The target was an antitoxin of the HicB family, from a type II toxin-antitoxin system of Hyphomicrobiales. Its binding site comprised a helical face, a neighbouring strand and the surrounding loops. The binder was a nanobody of 116 residues, numbered here sequentially rather than by an antibody scheme. Every structure and binding outcome below was computed, not measured.

Target sequence: MIAMPHVYALVHEERGSFGISFPDFPGCISGGHTLDEAIRRGAKALNFHVAGMVEGGERLPTLRSLDELRADAEFVESLDGGDLALVKFGIPDRCRG

Starting nanobody: QVQLQESGGGLVQAGGSLRLSCAASGNSVSNLNMGWYRQAPGKEREFVAGIVDGFANYADSVKGRFTISRDNAKNTVYLQMNSLKPEDTAVYYCAAQPPGRRHLYWGQGTQVTVSS

The predicted pose of the binder on its target:
């Protein structure tokens, strides 16, 4: 059984390319030459990151709602000049044991 | 099916450098999302660096010091570790995710020990 939750991402344009980052998964970043490419790569990066966390025994962070993110001053400051995206990702099935 | 073999670990003094290698077989590294995780004694395995769809990303604790790269001709992914600190001491694992798969394939790990 596979869950497909969504998480908020920040997308920033700079000099004709795009970066994407995930406030609830610090260090999980990606990018592309187009907005669509950055989002697709971001989702792949997130899937890889999450699989590593689960298989390495880490607990996943709580996925914050938009209201919760807007209450975070660091997030609000990081949103300046950027856009918000909602990104779907997969969580691998838990291993037995 | 992917098999991963890490090499290049060892003992190094603080401030030194090491280069880890992860040779892949069973699939091309150009088709795989690949990365490095590490696990220090008594800690959970944590993300270090990844190269996903050609884009590299890093944990905050290693940015500016570590560089992930790949060599498609040798079917190998590298982790160049510079300015090493005792806190970097851990077993380093290579991980790979084939297309359409959610689970990762893992190597056996290579020990990196940084002495002060």

In the starting model, the nanobody's CDR2 loop lay against the target strand and target Arg41 and Lys44, while CDR3 and the framework covered the helix from target Phe48 to Gly56. Each variant carried one or more swaps in the nanobody and was compared with the parent sequence, the best design up to that point.

Applied to the starting nanobody, the CDR3 swap Arg102Leu was predicted to benefit binding. Arginine had rested against target Ile2, Met4 and Pro92, whereas leucine packed on target Asn47, Gly90 and Pro92. These uncharged surroundings probably suited a compact hydrocarbon better than a long, charged side chain. The swap was kept.

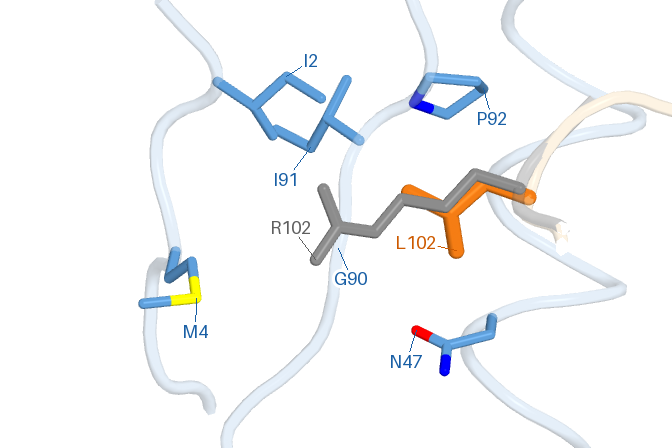
Arg102Leu near target Ile2, Met4, Asn47, Gly90 and Pro92, with the old side chain gray, the new one orange and target residues blue. The close-ups each come from a single predicted structure, whose polar contacts are dashed; the text counts only contacts that most of the models share.

Asn33Pro in CDR1 and Asn57Gly in CDR2, placed together in the parent sequence, seemed favorable in the model. Proline retained asparagine's contact with target Phe48 and also reached target Lys44. Glycine gave up a hydrogen bond to the backbone of target Ile29, but the framework gained contacts with target Gly27, Gly56 and Gly57. The nanobody may have settled closer, though neither swap could be credited alone. Both were carried forward.

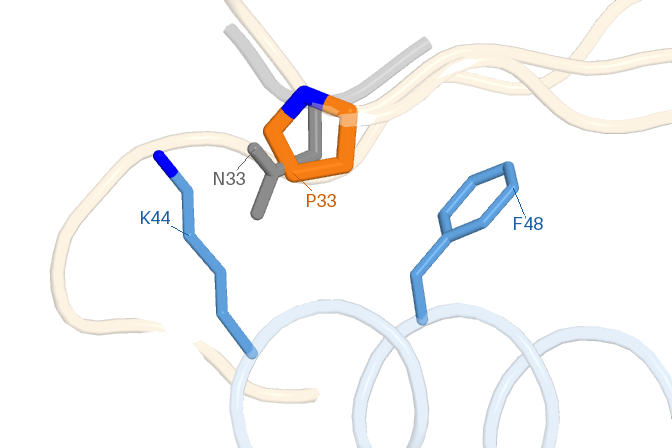
Asn33Pro beside target Lys44 and Phe48.

According to the prediction, the variant combining Met34Tyr, Phe55His and His103Val bound far worse than the parent sequence. Position 34 only grazed target Phe48 either way. His55 still lay on the target strand and added a hydrogen bond to the Gly31 backbone there, while Val103 lost histidine's hydrogen bonds to target Glu55 and Asp93. Tyrosine might have crowded the nanobody's own core, but no single cause was evident.

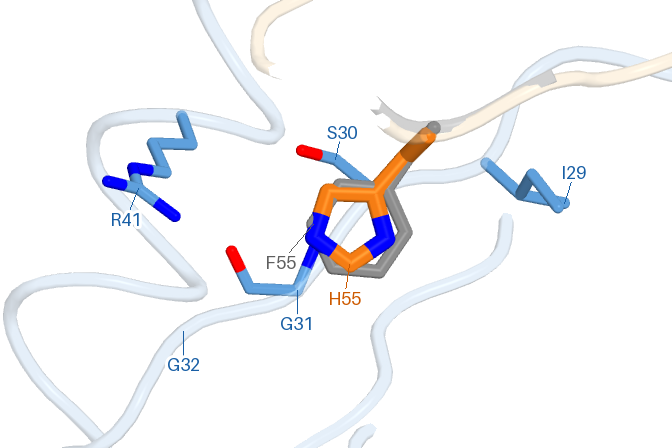
Phe55His with target Ile29 to Gly32 and Arg41.

Pro33Leu, Asp53Leu and Leu104Phe together appeared highly detrimental to predicted binding. No reliable placement of the nanobody emerged. In the parent sequence, Asp53 formed a salt bridge with target Lys44, and Pro33 and Leu104 both touched target Phe48. Removing the charge or enlarging those side chains could have been responsible.

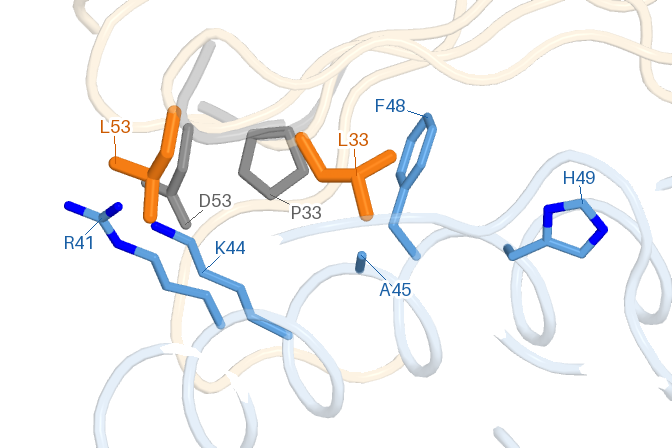
Asp53Leu and Pro33Leu laid onto the earlier design's pose, near target Arg41, Lys44, Ala45, Phe48 and His49.

His103Ser, in CDR3, was about neutral for computed binding and was not adopted at this point. Serine lost the hydrogen bonds to target Glu55 and Asp93 and made only glancing contact. Those bonds apparently contributed little, as often happens when water can substitute for a polar partner.

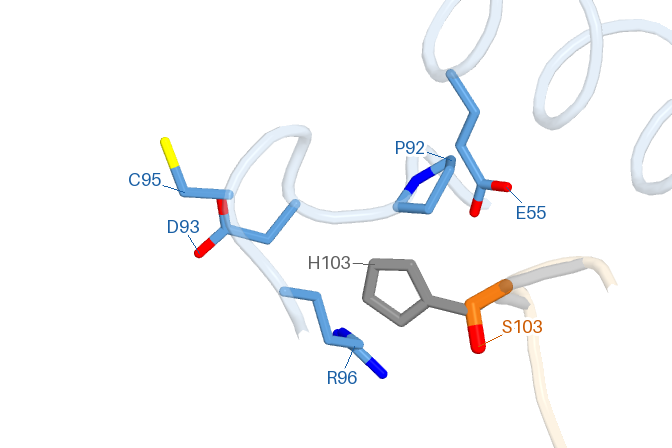
His103Ser near target Glu55, Pro92 and Asp93.

Applied together, Pro33Met, Val52Trp and Tyr58Gln were predicted to harm binding severely. Met33 added a contact with target Ala45, and Gln58 remained peripheral. Trp52 hydrogen-bonded to the backbone of target Ile29 and packed on target Phe48, but lacked valine's contact with target Lys44. The neighbouring Asp53 lost its salt bridge to that lysine, so the added bulk may have displaced CDR2.

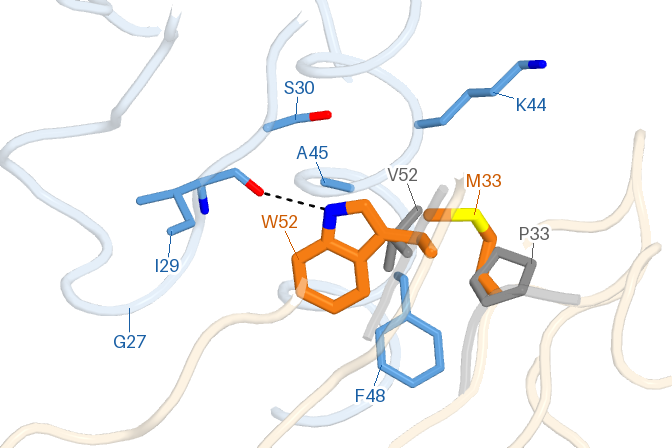
Val52Trp and Pro33Met among target Ile29, Lys44, Ala45 and Phe48.

In the model, Ala56Tyr, Tyr58Leu and His103Ser together seemed favorable to binding. None of the new side chains did more than brush the target. However, the nanobody's Phe55 extended its packing to target Gly32 and Arg41, while Pro33 and Asp53 let go of target Lys44. Since His103Ser alone had been neutral, the two CDR2 swaps probably helped by reshaping their loop. This variant became the parent sequence.

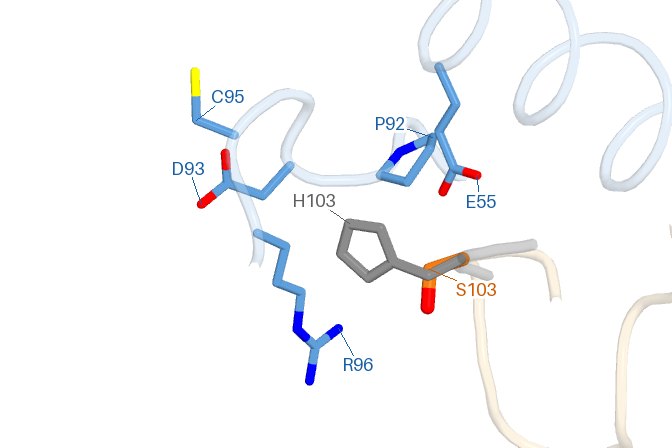
His103Ser with target Glu55, Pro92, Asp93 and Arg96.

The Gly54Glu variant was predicted to bind far worse than the parent sequence. Glycine had made no steady target contact, whereas glutamate formed a salt bridge with target Arg41. Yet the adjacent Phe55 lost its packing on target Gly32 and Arg41. Glycine permits backbone angles that strain other residues, and this CDR2 turn may have depended on them.

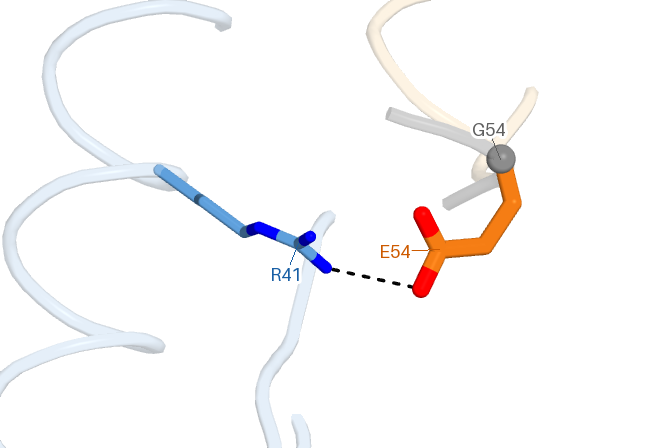
Gly54Glu beside target Arg41.

The CDR2 swaps Val52Ser, Phe55Ser and Tyr56Arg appeared detrimental in the prediction. Ser52 kept only target Ala45, losing valine's contacts with target Arg41 and Lys44. Ser55 hydrogen-bonded to the backbone of target Gly31 but covered less than the aromatic ring had, and Arg56 stayed at the margin. Lost nonpolar packing plausibly outweighed the new bond and the restored salt bridge from Asp53 to target Lys44.

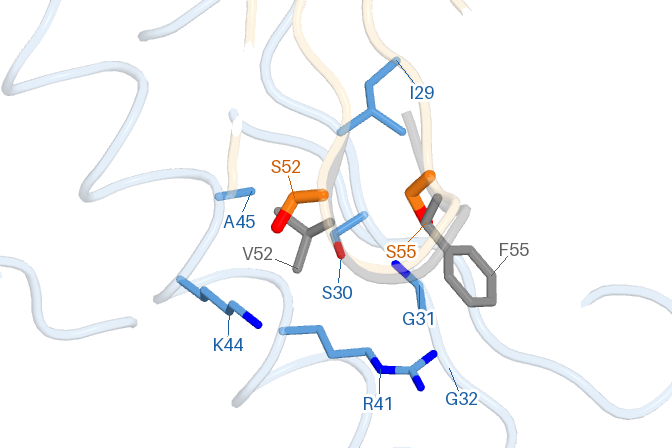
Phe55Ser and Val52Ser with target Ile29 to Gly32, Arg41, Lys44 and Ala45.

Pro33Gly with Phe55Tyr was unfavorable for modelled binding. Glycine largely surrendered proline's contact with target Phe48. Tyrosine preserved most of the ring's packing and hydrogen-bonded to the backbone of target Gly32, while Asp53 switched its salt bridge from target Arg41 to Lys44. Either that shift or a looser CDR1 could have accounted for the decline.

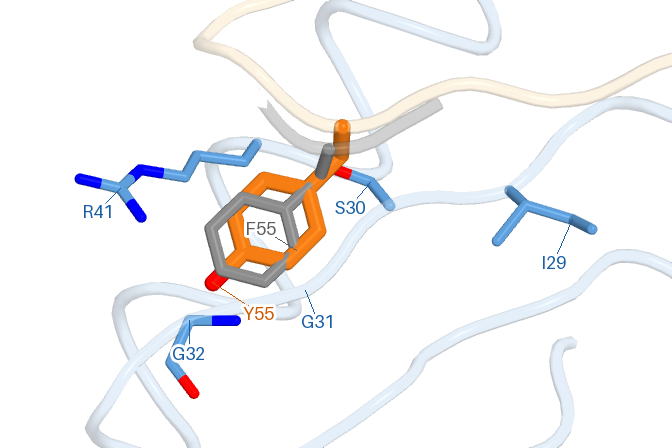
Phe55Tyr against target Ile29 to Gly32 and Arg41.

Applied to the parent sequence, Gly57Trp and Leu104Asn were predicted to be strongly detrimental. The nanobody adopted a different pose, with Trp57 reaching target His12, Glu14 and Gly19 as well as the strand. Leu104 had packed on target Phe48, Ala51 and Glu55, but asparagine instead met target Gly27 and His49. Crowding at position 57, loss of a hydrophobic anchor at 104, or both may have dislodged the original arrangement.

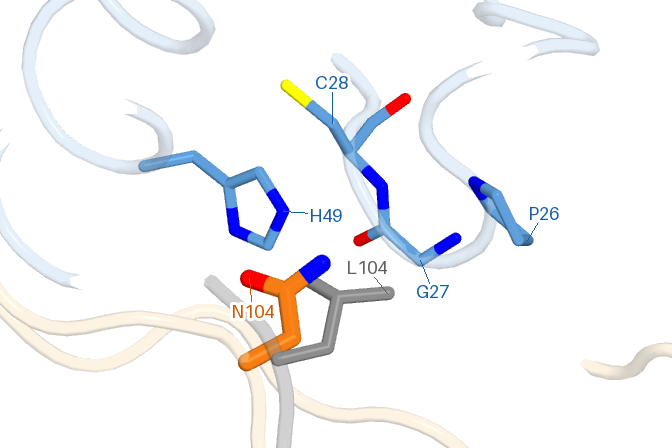
Leu104Asn near target Pro26, Gly27, Cys28 and His49, with the old binder laid onto the new pose.

Asp53Asn, on its own, seemed highly unfavorable in the model. Asparagine still touched target Arg41 but could not form aspartate's salt bridge, and the nanobody's Phe55 also lost contact with that arginine. Because the two side chains are almost the same size, the result pointed to the negative charge as the important feature.

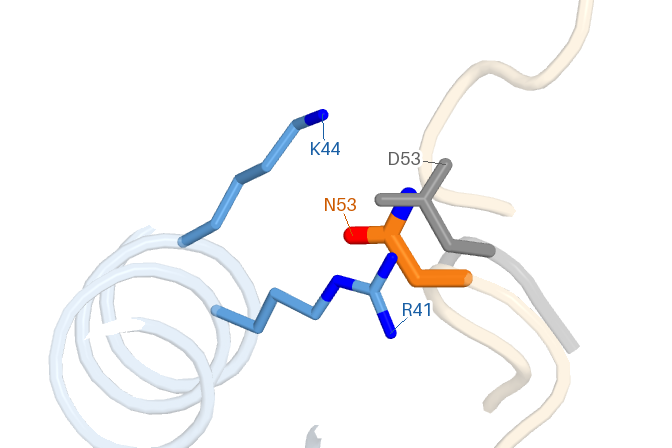
Asp53Asn beside target Arg41 and Lys44.

According to the prediction, the variant with Tyr56Pro and Leu58Tyr bound worse than the parent sequence. Both positions remained at the fringe of the interface. Nevertheless, Asp53 traded target Arg41 for Lys44, and Phe55 withdrew from target Gly32 and Arg41. This reversal supported the inference that positions 56 and 58 acted through the shape of CDR2.

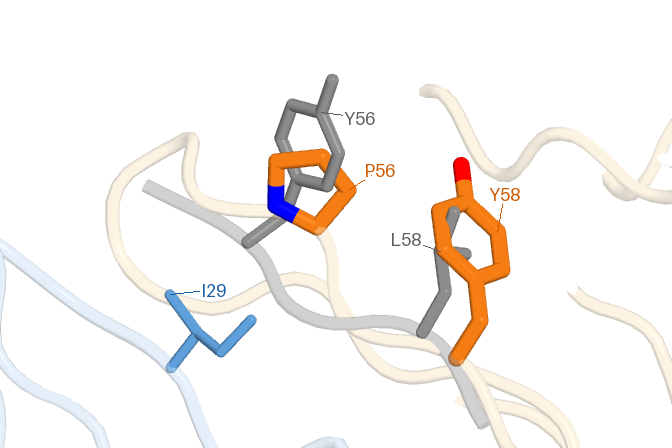
Leu58Tyr and Tyr56Pro near target Ile29.

Asp53Tyr appeared very damaging to computed binding. The ring packed on target Arg41, but the salt bridge disappeared, along with the contacts of Val52 with target Lys44 and of Phe55 with target Arg41. Aromatic packing seemed a poor replacement for an acid beside these basic residues.

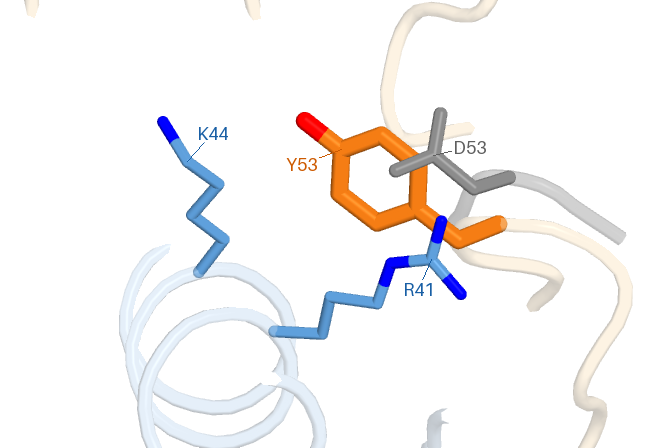
Asp53Tyr beside target Arg41 and Lys44.

Gly50Val, Gly57Leu and Ala96Trp together were strongly unfavorable for predicted binding, and the variant found no dependable pose. The nanobody's Gly50 and Ala96 had lightly touched target Phe48, and its Gly57 had skimmed target Gly27 and Ile29. Such slight contact need not mean spare room, and any of the larger side chains might have obstructed docking or disturbed the fold.

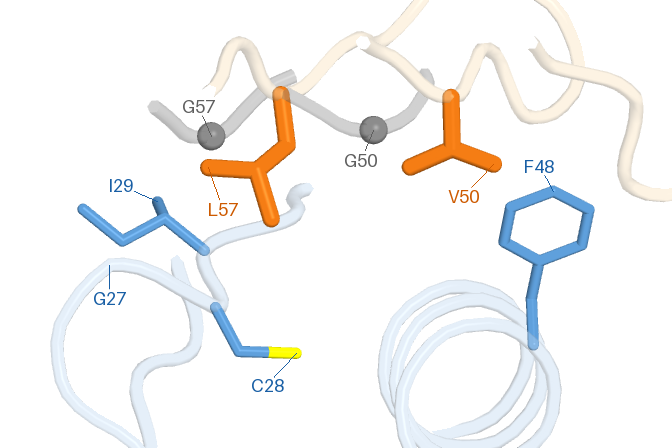
Gly57Leu and Gly50Val with target Gly27, Cys28, Ile29 and Phe48.

The CDR1 swap Val29Ile was predicted to be roughly neutral and was not retained. Neither side chain made steady contact with the target, so an extra methylene group presumably had little to affect.

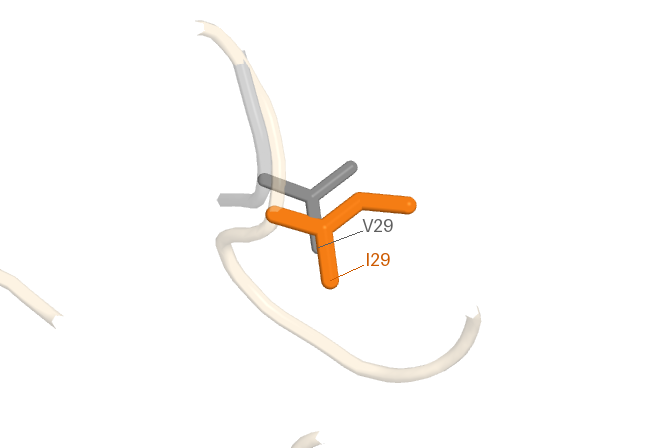
Val29Ile, with no target residue close enough to be drawn.

The best design therefore carried Asn33Pro, Ala56Tyr, Asn57Gly, Tyr58Leu, Arg102Leu and His103Ser. It was predicted to bind far better than the starting nanobody, with a confidently modelled interface.

Final nanobody: QVQLQESGGGLVQAGGSLRLSCAASGNSVSNLPMGWYRQAPGKEREFVAGIVDGFYGLADSVKGRFTISRDNAKNTVYLQMNSLKPEDTAVYYCAAQPPGRLSLYWGQGTQVTVSS

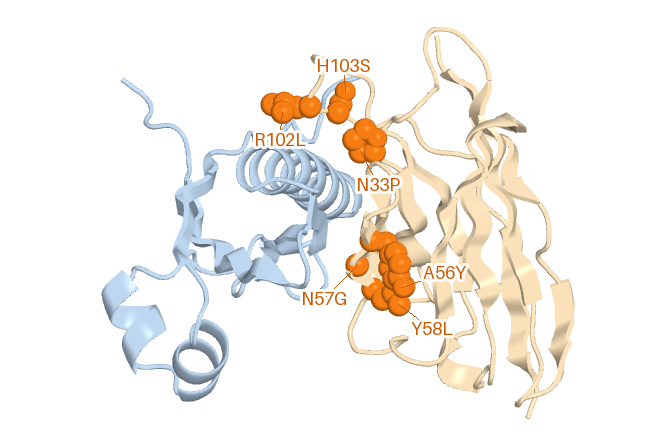
The final complex, with the target pale blue, the binder pale orange and side chains that differ from the start as orange spheres.

The predictions favored a binder that covered the target helix with mostly nonpolar groups and offered an acid to its basic end. Nanobody Pro33, Ala95, Gln97 and Leu104 surrounded target Phe48, while framework Tyr37, Phe47 and Trp106 continued the contact along target His49 to Glu55. The clearest preferences, each resting on single swaps, were a negative charge at nanobody position 53 facing target Arg41, glycine at 54, and leucine rather than arginine at 102, against target Gly90 and Pro92.

Combined swaps suggested, less firmly, keeping a compact hydrophobic residue at nanobody position 52, phenylalanine at 55 over the target strand, leucine at 104, and tyrosine and leucine at 56 and 58 to shape CDR2. Positions 29 and 103 tolerated isoleucine and serine, respectively. The predictions argued against adding bulk at nanobody positions 50, 52, 57 or 96, and against gaining a hydrogen bond or salt bridge at the expense of established packing.